# Designing a minibinder against a RelE/ParE family toxin

The target is a bacterial toxin of the RelE/ParE family, from a type II toxin-antitoxin system.

Target sequence: MMFSLRLTEAAQSDIIEILVWSEAEFGERVRGLYEHLIATALRDIAAAPERPGSKSRPELGSDARSWHLRGSRDRARRSDGVVNRPRHFLIYKVADNRTIVITRILHDAMELRRHLPSSADHPFRDADH

Starting binder: MEKKFLPLIKVLIELAKDNPGSIDNPIEIFEELEEKGKGDPEFRKEFDKAFKELMEIKKLKKK

In silico complex, binder last:
Amino acid sequence: MMFSLRLTEAAQSDIIEILVWSEAEFGERVRGLYEHLIATALRDIAAAPERPGSKSRPELGSDARSWHLRGSRDRARRSDGVVNRPRHFLIYKVADNRTIVITRILHDAMELRRHLPSSADHPFRDADH
Amino acid sequence: MEKKFLPLIKVLIELAKDNPGSIDNPIEIFEELEEKGKGDPEFRKEFDKAFKELMEIKKLKKK
Repeated sequence: MMFSLRLTEAAQSDIIEILVWSEAEFGERVRGLYEHLIATALRDIAAAPERPGSKSRPELGSDARSWHLRGSRDRARRSDGVVNRPRHFLIYKVADNRTIVITRILHDAMELRRHLPSSADHPFRDADH
Repeated sequence: MEKKFLPLIKVLIELAKDNPGSIDNPIEIFEELEEKGKGDPEFRKEFDKAFKELMEIKKLKKK
């Protein structure tokens, strides 16, 4: 069973930010490793969106799932290296038409609810206001 | 400035090359990026090369 991928504008911007950051921090070769890692992760999710290691994330949306890029690291290894400690995960959902919508790609140290604007999915903040 | 979009294009090409048809609307994404970068000749040059590669991949998609 094949799924198609759709990247939201937010996900496209997230990818660009990661790649710009990786080049600025580590240079062109490491940016290339991040390019390959992200492509590999997208391929992994397209092949099996509920693969082992994928997590249901109802706090981010009723259909939301996450895939940490470390789960694709070994498949993304190249002769010139690999991203040793991937620190990002994909946020996505499976739509009705066999399409996977990639909504965000976020650093795992970030507060996820701050980047997915839905007050119903943030019980800690709804009580304050 | 506009050259920051080239790495996204590289991700999309790699994904399409290994699994033709895995991206639902790659032409639409490329067209949006072309519009964003049309004022930069260096981006334009690299974009045209990448777009030609994408179209070759889609031809092979026929099996």

Every structure and every change in binding described here is a computed prediction, and none has been measured.

## The binder's first and second helices

What happens with K10R+E14M, both in the binder's first helix? Lys10 rests against target Glu35, near the like charge of target Arg31. Glu14 touches target His36 and Ala39, with a hydrogen bond to His36 and a salt bridge to target Arg43.

Prediction: The pair is computed to be favorable, and this mutant becomes the current lead. Arg10 remains near Arg31 but adds a salt bridge to Glu35. Met14 gives up the polar bonds and lies against Glu35, His36 and Ala39. Arginine's longer reach and methionine's nonpolar surface could each help, but their effects are not separated.

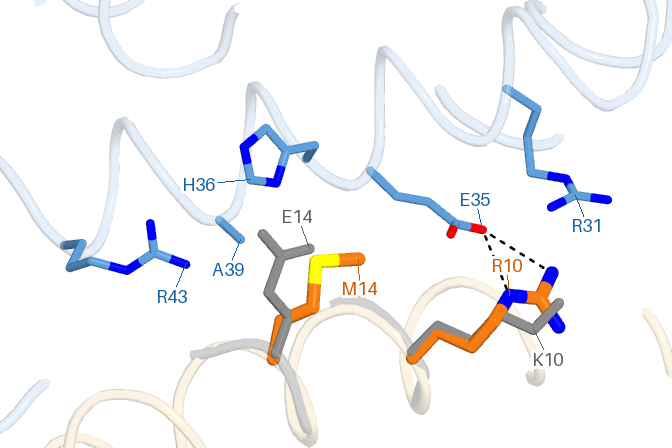
K10R+E14M beside target Arg31, Glu35, His36, Ala39 and Arg43, with old side chains gray, new ones orange and target residues blue. The close-ups each come from a single predicted structure, whose polar contacts are dashed; the discussion ignores those that don't recur across predictions.

How does I29F+E32Q fare in the second helix? Binder Ile29 touches target Gln12, and binder Glu32 sits near target Glu9, another negative charge.

Prediction: This mutant comes out far behind, with no reliable placement on the target. The aromatic ring may be too bulky, or Glu32 may be useful despite its neighbor; the pair cannot tell us which.

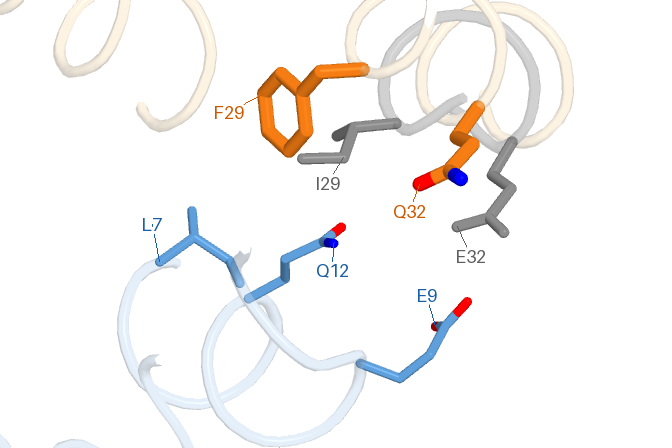
I29F+E32Q with target Leu7, Glu9 and Gln12.

What does P7F do to the first helix, where binder Pro7 nestles against target Leu19 and Arg31?

Prediction: It is expected to reduce affinity sharply. No dependable bound arrangement emerges, perhaps because a large ring is hard to fit where compact proline sat.

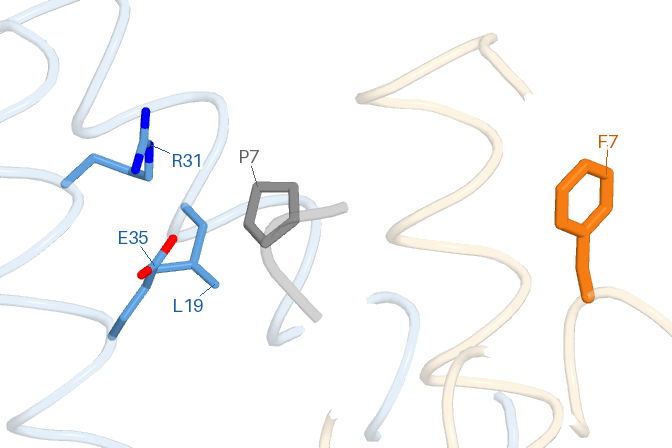
P7F, with the mutant overlaid on the earlier pose, near target Leu19, Arg31 and Glu35.

## The margins of the interface

Does K61A matter, given that Lys61, in the binder's third helix, makes no lasting contact with the target?

Prediction: It is predicted to be advantageous, and the current lead now carries K10R+E14M+K61A. Ala61 also stays clear of the target, while binder Ile23 loses its contact with target Leu5. The contacts do not explain the gain, though alanine's preference for helices might contribute.

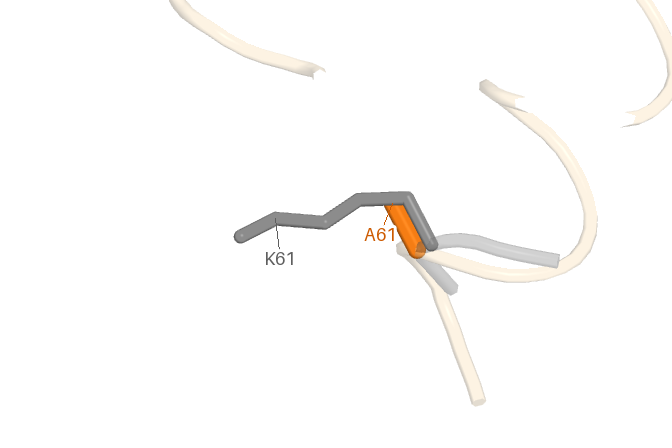
K61A, with no target residue close enough to be drawn.

What follows from E32P, which removes the binder's negative charge next to target Glu9?

Prediction: The mutation is computed to be strongly unfavorable. Pro32 has no persistent target contact, although binder Leu15 now reaches target Leu5 and binder Glu28 forms a salt bridge with target Arg6. Proline lacks the backbone NH needed for helical hydrogen bonding, so it may distort the second helix.

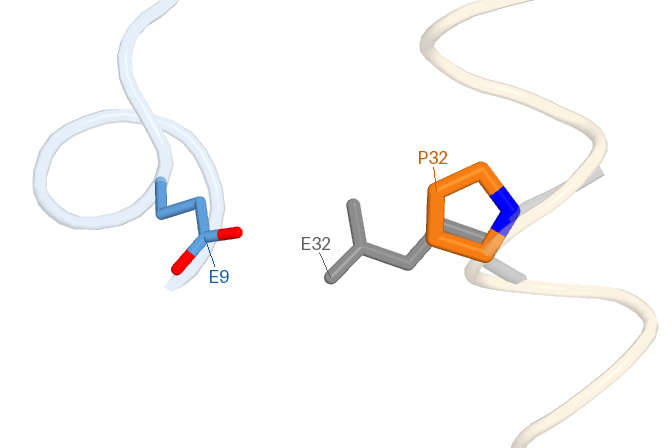
E32P and target Glu9.

And I9M, at a first-helix position where isoleucine has no regular contact with the target?

Prediction: I9M is predicted to be severely damaging, and the binder's placement becomes uncertain. No direct contact accounts for this. Ile9 may support the binder's own fold in a way that flexible methionine cannot.

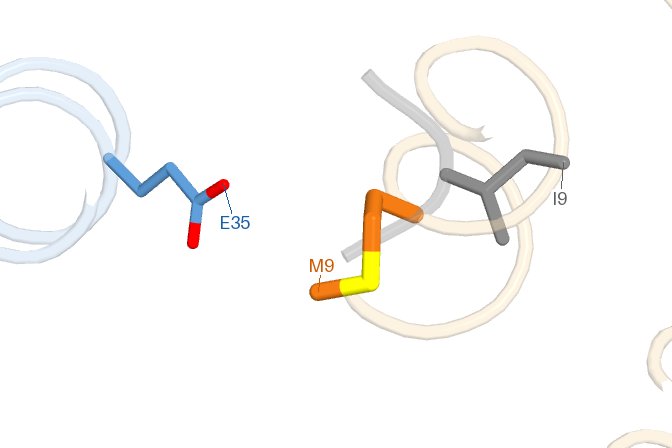
I9M, with the mutant superimposed on the earlier pose, near target Glu35.

What is the effect of K4Q, near the start of the binder, where Lys4 leans on target Ile16?

Prediction: The mutant comes out behind. Gln4 only grazes target Ile16 and Val20. Lysine has a long hydrocarbon stem beneath its charge, which probably covers Ile16 better than the shorter glutamine does.

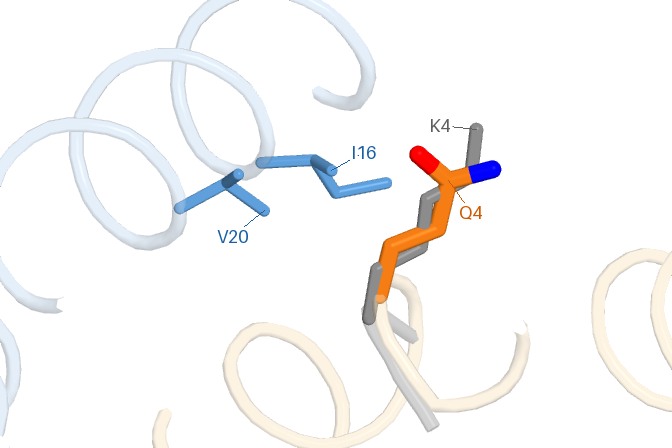
K4Q with target Ile16 and Val20.

## Along the first helix

At the far end of this helix, binder Asp18 lies against target Arg43 and forms a salt bridge with it. What does D18V bring?

Prediction: D18V is expected to enhance affinity, and it joins K10R, E14M and K61A in the current lead. Val18 keeps the contact with Arg43 without the salt bridge. In the binder's adjoining loop, Asn19 gains a hydrogen bond to the backbone of target Phe3, while Ser22 touches target Ser4 and bonds to the backbone of target Leu5 in a new way. Binder Met14 lets go of target His36, and binder Leu15 of target Ala39 and Arg43. An exposed salt bridge can be worth little in water, and the reseated loop may more than repay these losses.

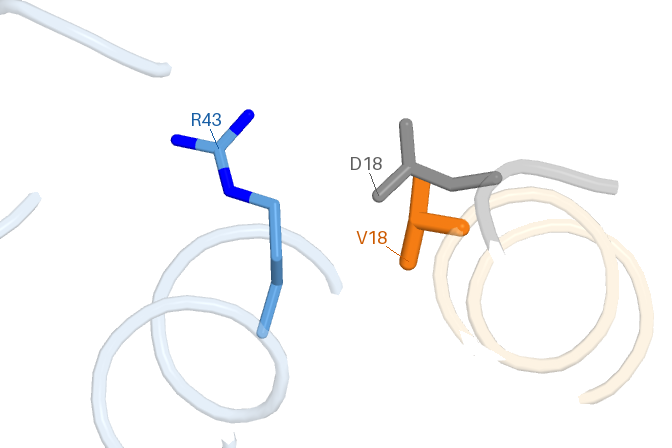
D18V beside target Arg43.

How does the current lead respond to F5Y+L12R? Binder Phe5 rests on target Ile16, and binder Leu12 just brushes target Leu7.

Prediction: The pair is computed to be highly unfavorable, leaving no trustworthy model of the complex. Both mutations add polarity to hydrophobic positions, and either could upset the packing.

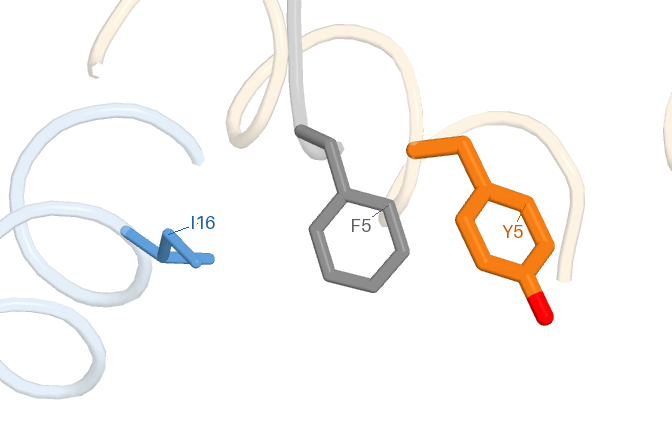
The F5Y mutation of F5Y+L12R, with target Ile16.

What does P7F do now that the binder carries Ala61 and Val18, and Pro7 touches target Glu35 as well as Leu19 and Arg31?

Prediction: It comes out far behind. The binder shifts on the target, and Phe7 finds no stable contact. Binder Asn19 loses its bond to target Phe3, and binder Ser22 leaves target Ser4. With no other change, the ring seems difficult to accommodate in the existing pose.

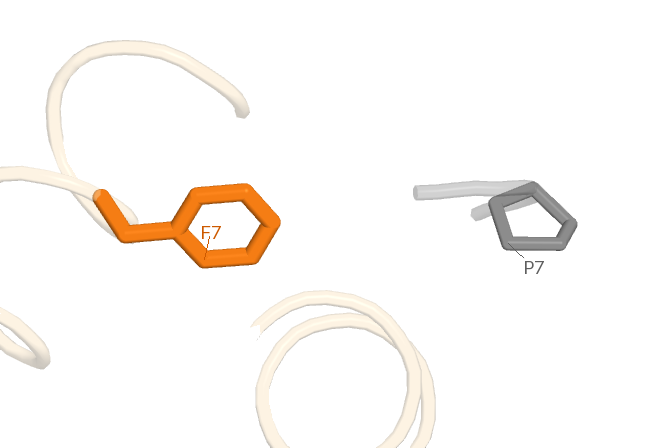
P7F, with the earlier binder overlaid on the new pose and no target residue near enough to be drawn.

What about P7F+N25H? Pro7 has the same neighbors, while Asn25, in the binder's second helix, touches target Arg6 and hydrogen-bonds to the backbone of target Leu7.

Prediction: The pair is predicted to be tolerated, about level with the current lead, which stays in place. Phe7 lies against target Leu19, Val20 and Arg31. His25 keeps the backbone bond, touches both Arg6 and Leu7, and adds a hydrogen bond to Arg6. Binder Lys3 gains a salt bridge to target Glu23 and Met14 regains target His36, but binder Ile29 leaves target Leu7.

Since P7F alone does so poorly in the same background, N25H appears to compensate, perhaps by steadying a pose with room for the ring. Its effect without P7F is unknown.

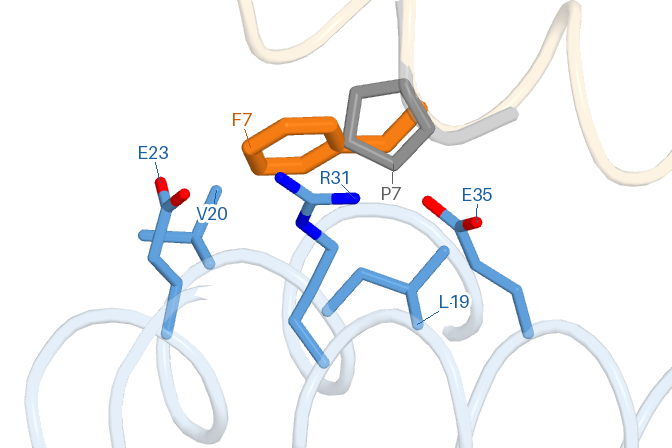
The P7F mutation of P7F+N25H, among target Leu19, Val20, Glu23, Arg31 and Glu35.

What does F5Y do alone, adding just a hydroxyl to the binder ring that sits on target Ile16?

Prediction: It is expected to reduce affinity greatly. Tyr5 still touches Ile16, and binder Met14 and Leu15 recover target His36 and Arg43, respectively. However, the loop loses the contacts that came with D18V, and Ser22 returns to a backbone-to-backbone bond with target Leu5. The hydroxyl may be poorly accommodated, though the local contacts do not show why. F5Y could by itself account for the setback with F5Y+L12R.

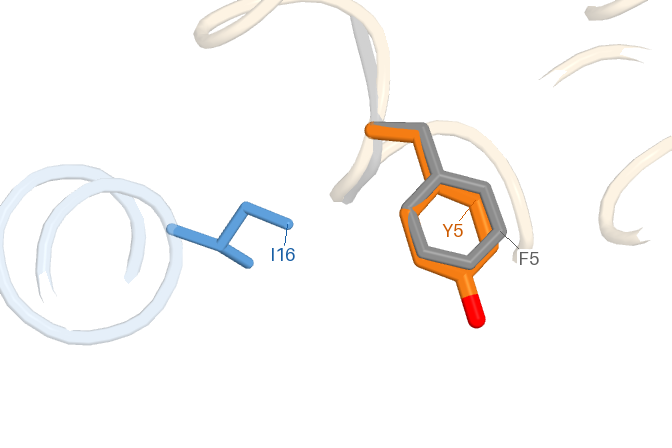
F5Y against target Ile16.

Where does K4A+E46K land? Binder Lys4 lies on target Ile16, whereas Glu46, in the binder's third helix, has no sustained target contact.

Prediction: It lands far behind in the prediction, without a convincing bound pose. Shortening Lys4 may cost packing, and reversing the charge at position 46 may disturb the binder itself.

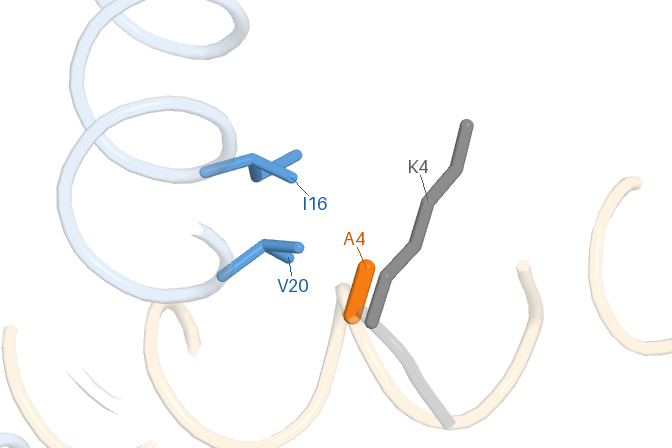
The K4A mutation of K4A+E46K, overlaid on the earlier pose, near target Ile16 and Val20.

And K4A by itself, trimming the side chain on target Ile16 to a methyl group?

Prediction: It is computed to be unfavorable, though less so than the pair. Ala4 only skims target Ile16 and Val20, while binder Met14 regains target His36. As with glutamine, a shorter side chain probably covers too little of Ile16. The comparison suggests that E46K adds harm, at least alongside K4A.

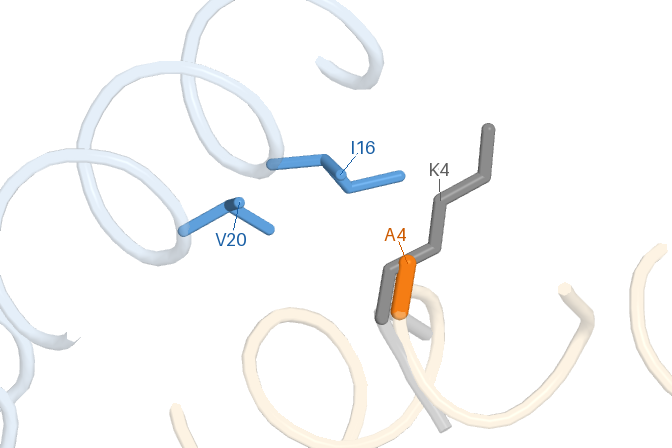
K4A with target Ile16 and Val20.

What comes of L8M, where binder Leu8 fits against target Gln12, Ile15 and Ile16?

Prediction: L8M is predicted to be very damaging, and the complex can no longer be modelled with confidence. Methionine is similarly hydrophobic but unbranched and more flexible, so leucine's shape probably matters here.

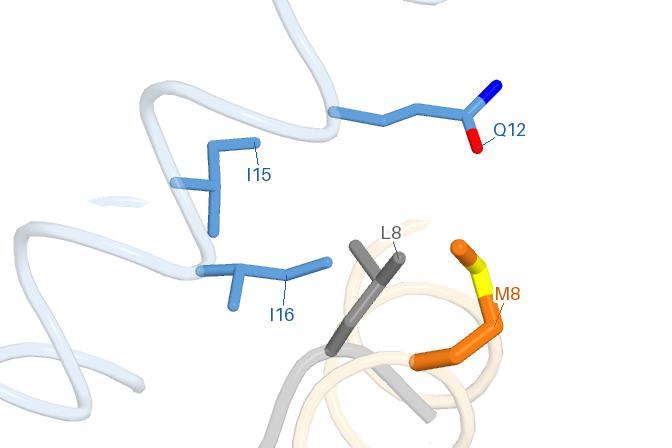
L8M among target Gln12, Ile15 and Ile16.

## Around target Leu7, Glu9 and Gln12

How does L12Y+I29V fare? Binder Leu12 makes only glancing contact with target Leu7, while binder Ile29 touches both target Leu7 and Gln12.

Prediction: The pair is expected to reduce affinity considerably. Tyr12 settles against Leu7, but Val29 no longer holds a target contact. Binder Leu15 recovers target Ala39 and Arg43, and Ser22 bonds backbone to backbone with target Leu5. Meanwhile binder Pro7 leaves target Arg31 and Glu35, and Asn19 loses its bond to target Phe3. Enlarging one side chain and shrinking the other may tilt the binder, but neither can be blamed separately.

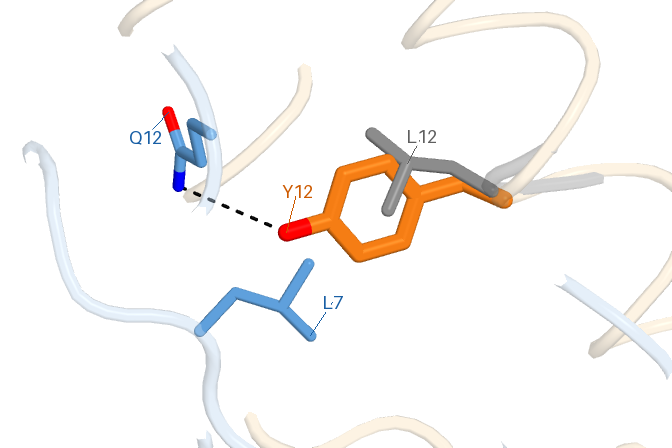
The L12Y mutation of L12Y+I29V, with target Leu7 and Gln12.

What about I29L, which keeps the size of the side chain on target Leu7 and Gln12 but moves its branch?

Prediction: This mutant comes out far behind, and its position on the target is unresolved. The site seems to favor isoleucine's particular shape, a reading consistent with the paired mutants carrying Phe29 and Val29.

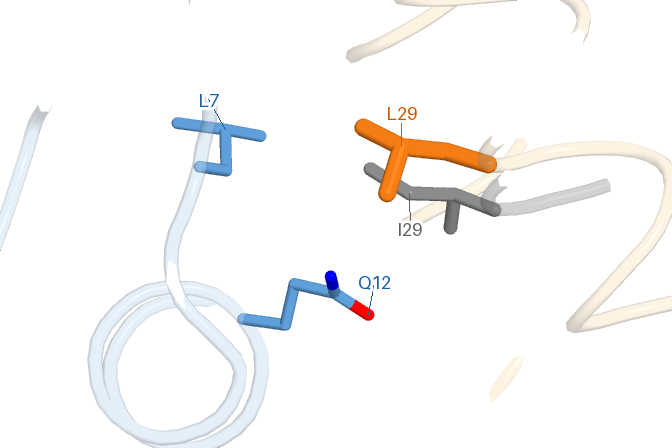
I29L beside target Leu7 and Gln12.

What does the charge reversal E32K do? In the current lead, binder Glu32 only lightly touches target Gln12, and earlier it sat near target Glu9.

Prediction: It is computed to be strongly unfavorable. Lys32 does meet Glu9 and form a salt bridge. Binder Leu15 also regains target Ala39 and Arg43, but the loop contacts that came with D18V disappear, and Ser22 reverts to backbone pairing with target Leu5. Every mutant that replaces Glu32 falls far behind, so this residue may help maintain the binder's own structure or orientation.

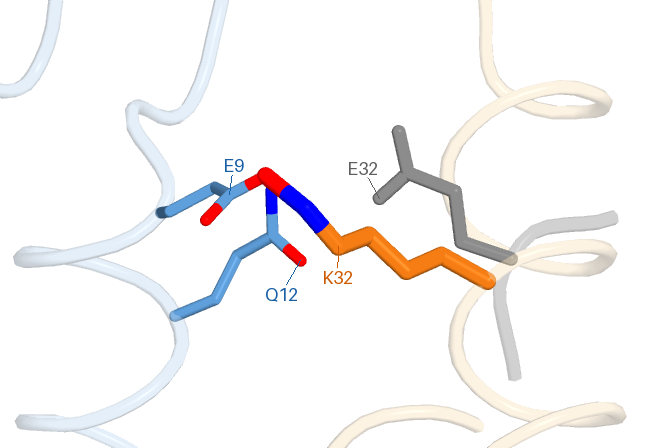
E32K with target Glu9 and Gln12.

## The whole interface

The best design overall carries K10R+E14M+D18V+K61A. It comes out far ahead of the starting binder in the prediction, with a confidently modelled interface.

Final binder: MEKKFLPLIRVLIMLAKVNPGSIDNPIEIFEELEEKGKGDPEFRKEFDKAFKELMEIKKLAKK

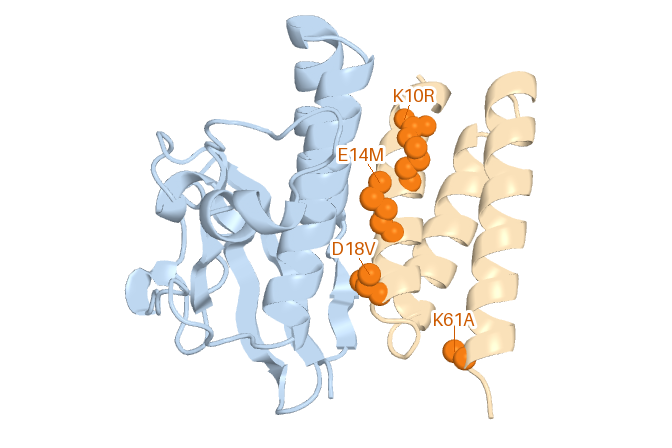
The final complex, with the target pale blue, the binder pale orange and the side chains that differ from the start as orange spheres.

What, then, does this target want? The predictions favor a first helix with closely fitted nonpolar surfaces: the long stem of Lys4 and the plain ring of Phe5 on target Ile16, compact Pro7 by target Leu19, and branched Leu8 against target Gln12, Ile15 and Ile16. Further along, they favor Arg10 paired with target Glu35, together with Met14 over target Glu35 and Ala39, and a small hydrophobic Val18 on target Arg43. Binder Val11 and Leu15, never varied, complete this face by touching target Ala39 and Leu42, respectively.

Beyond that helix, the favored design uses polar Asn19, Ser22 and Asn25 to hydrogen-bond with the backbone of target Phe3, Leu5 and Leu7, and keeps Ile29 against target Leu7 and Gln12. Positions with little target contact count too, with Ile9, Glu32 and Ala61 preferred.

The predictions argue against shortening position 4, adding a hydroxyl at 5, placing phenylalanine at 7 without a compensating change, or treating hydrophobic residues at 8, 9 and 29 as interchangeable. They also warn against judging a mutation by its salt bridges alone: one is lost at position 18 with a predicted gain, and one is made at position 32 with a large predicted loss.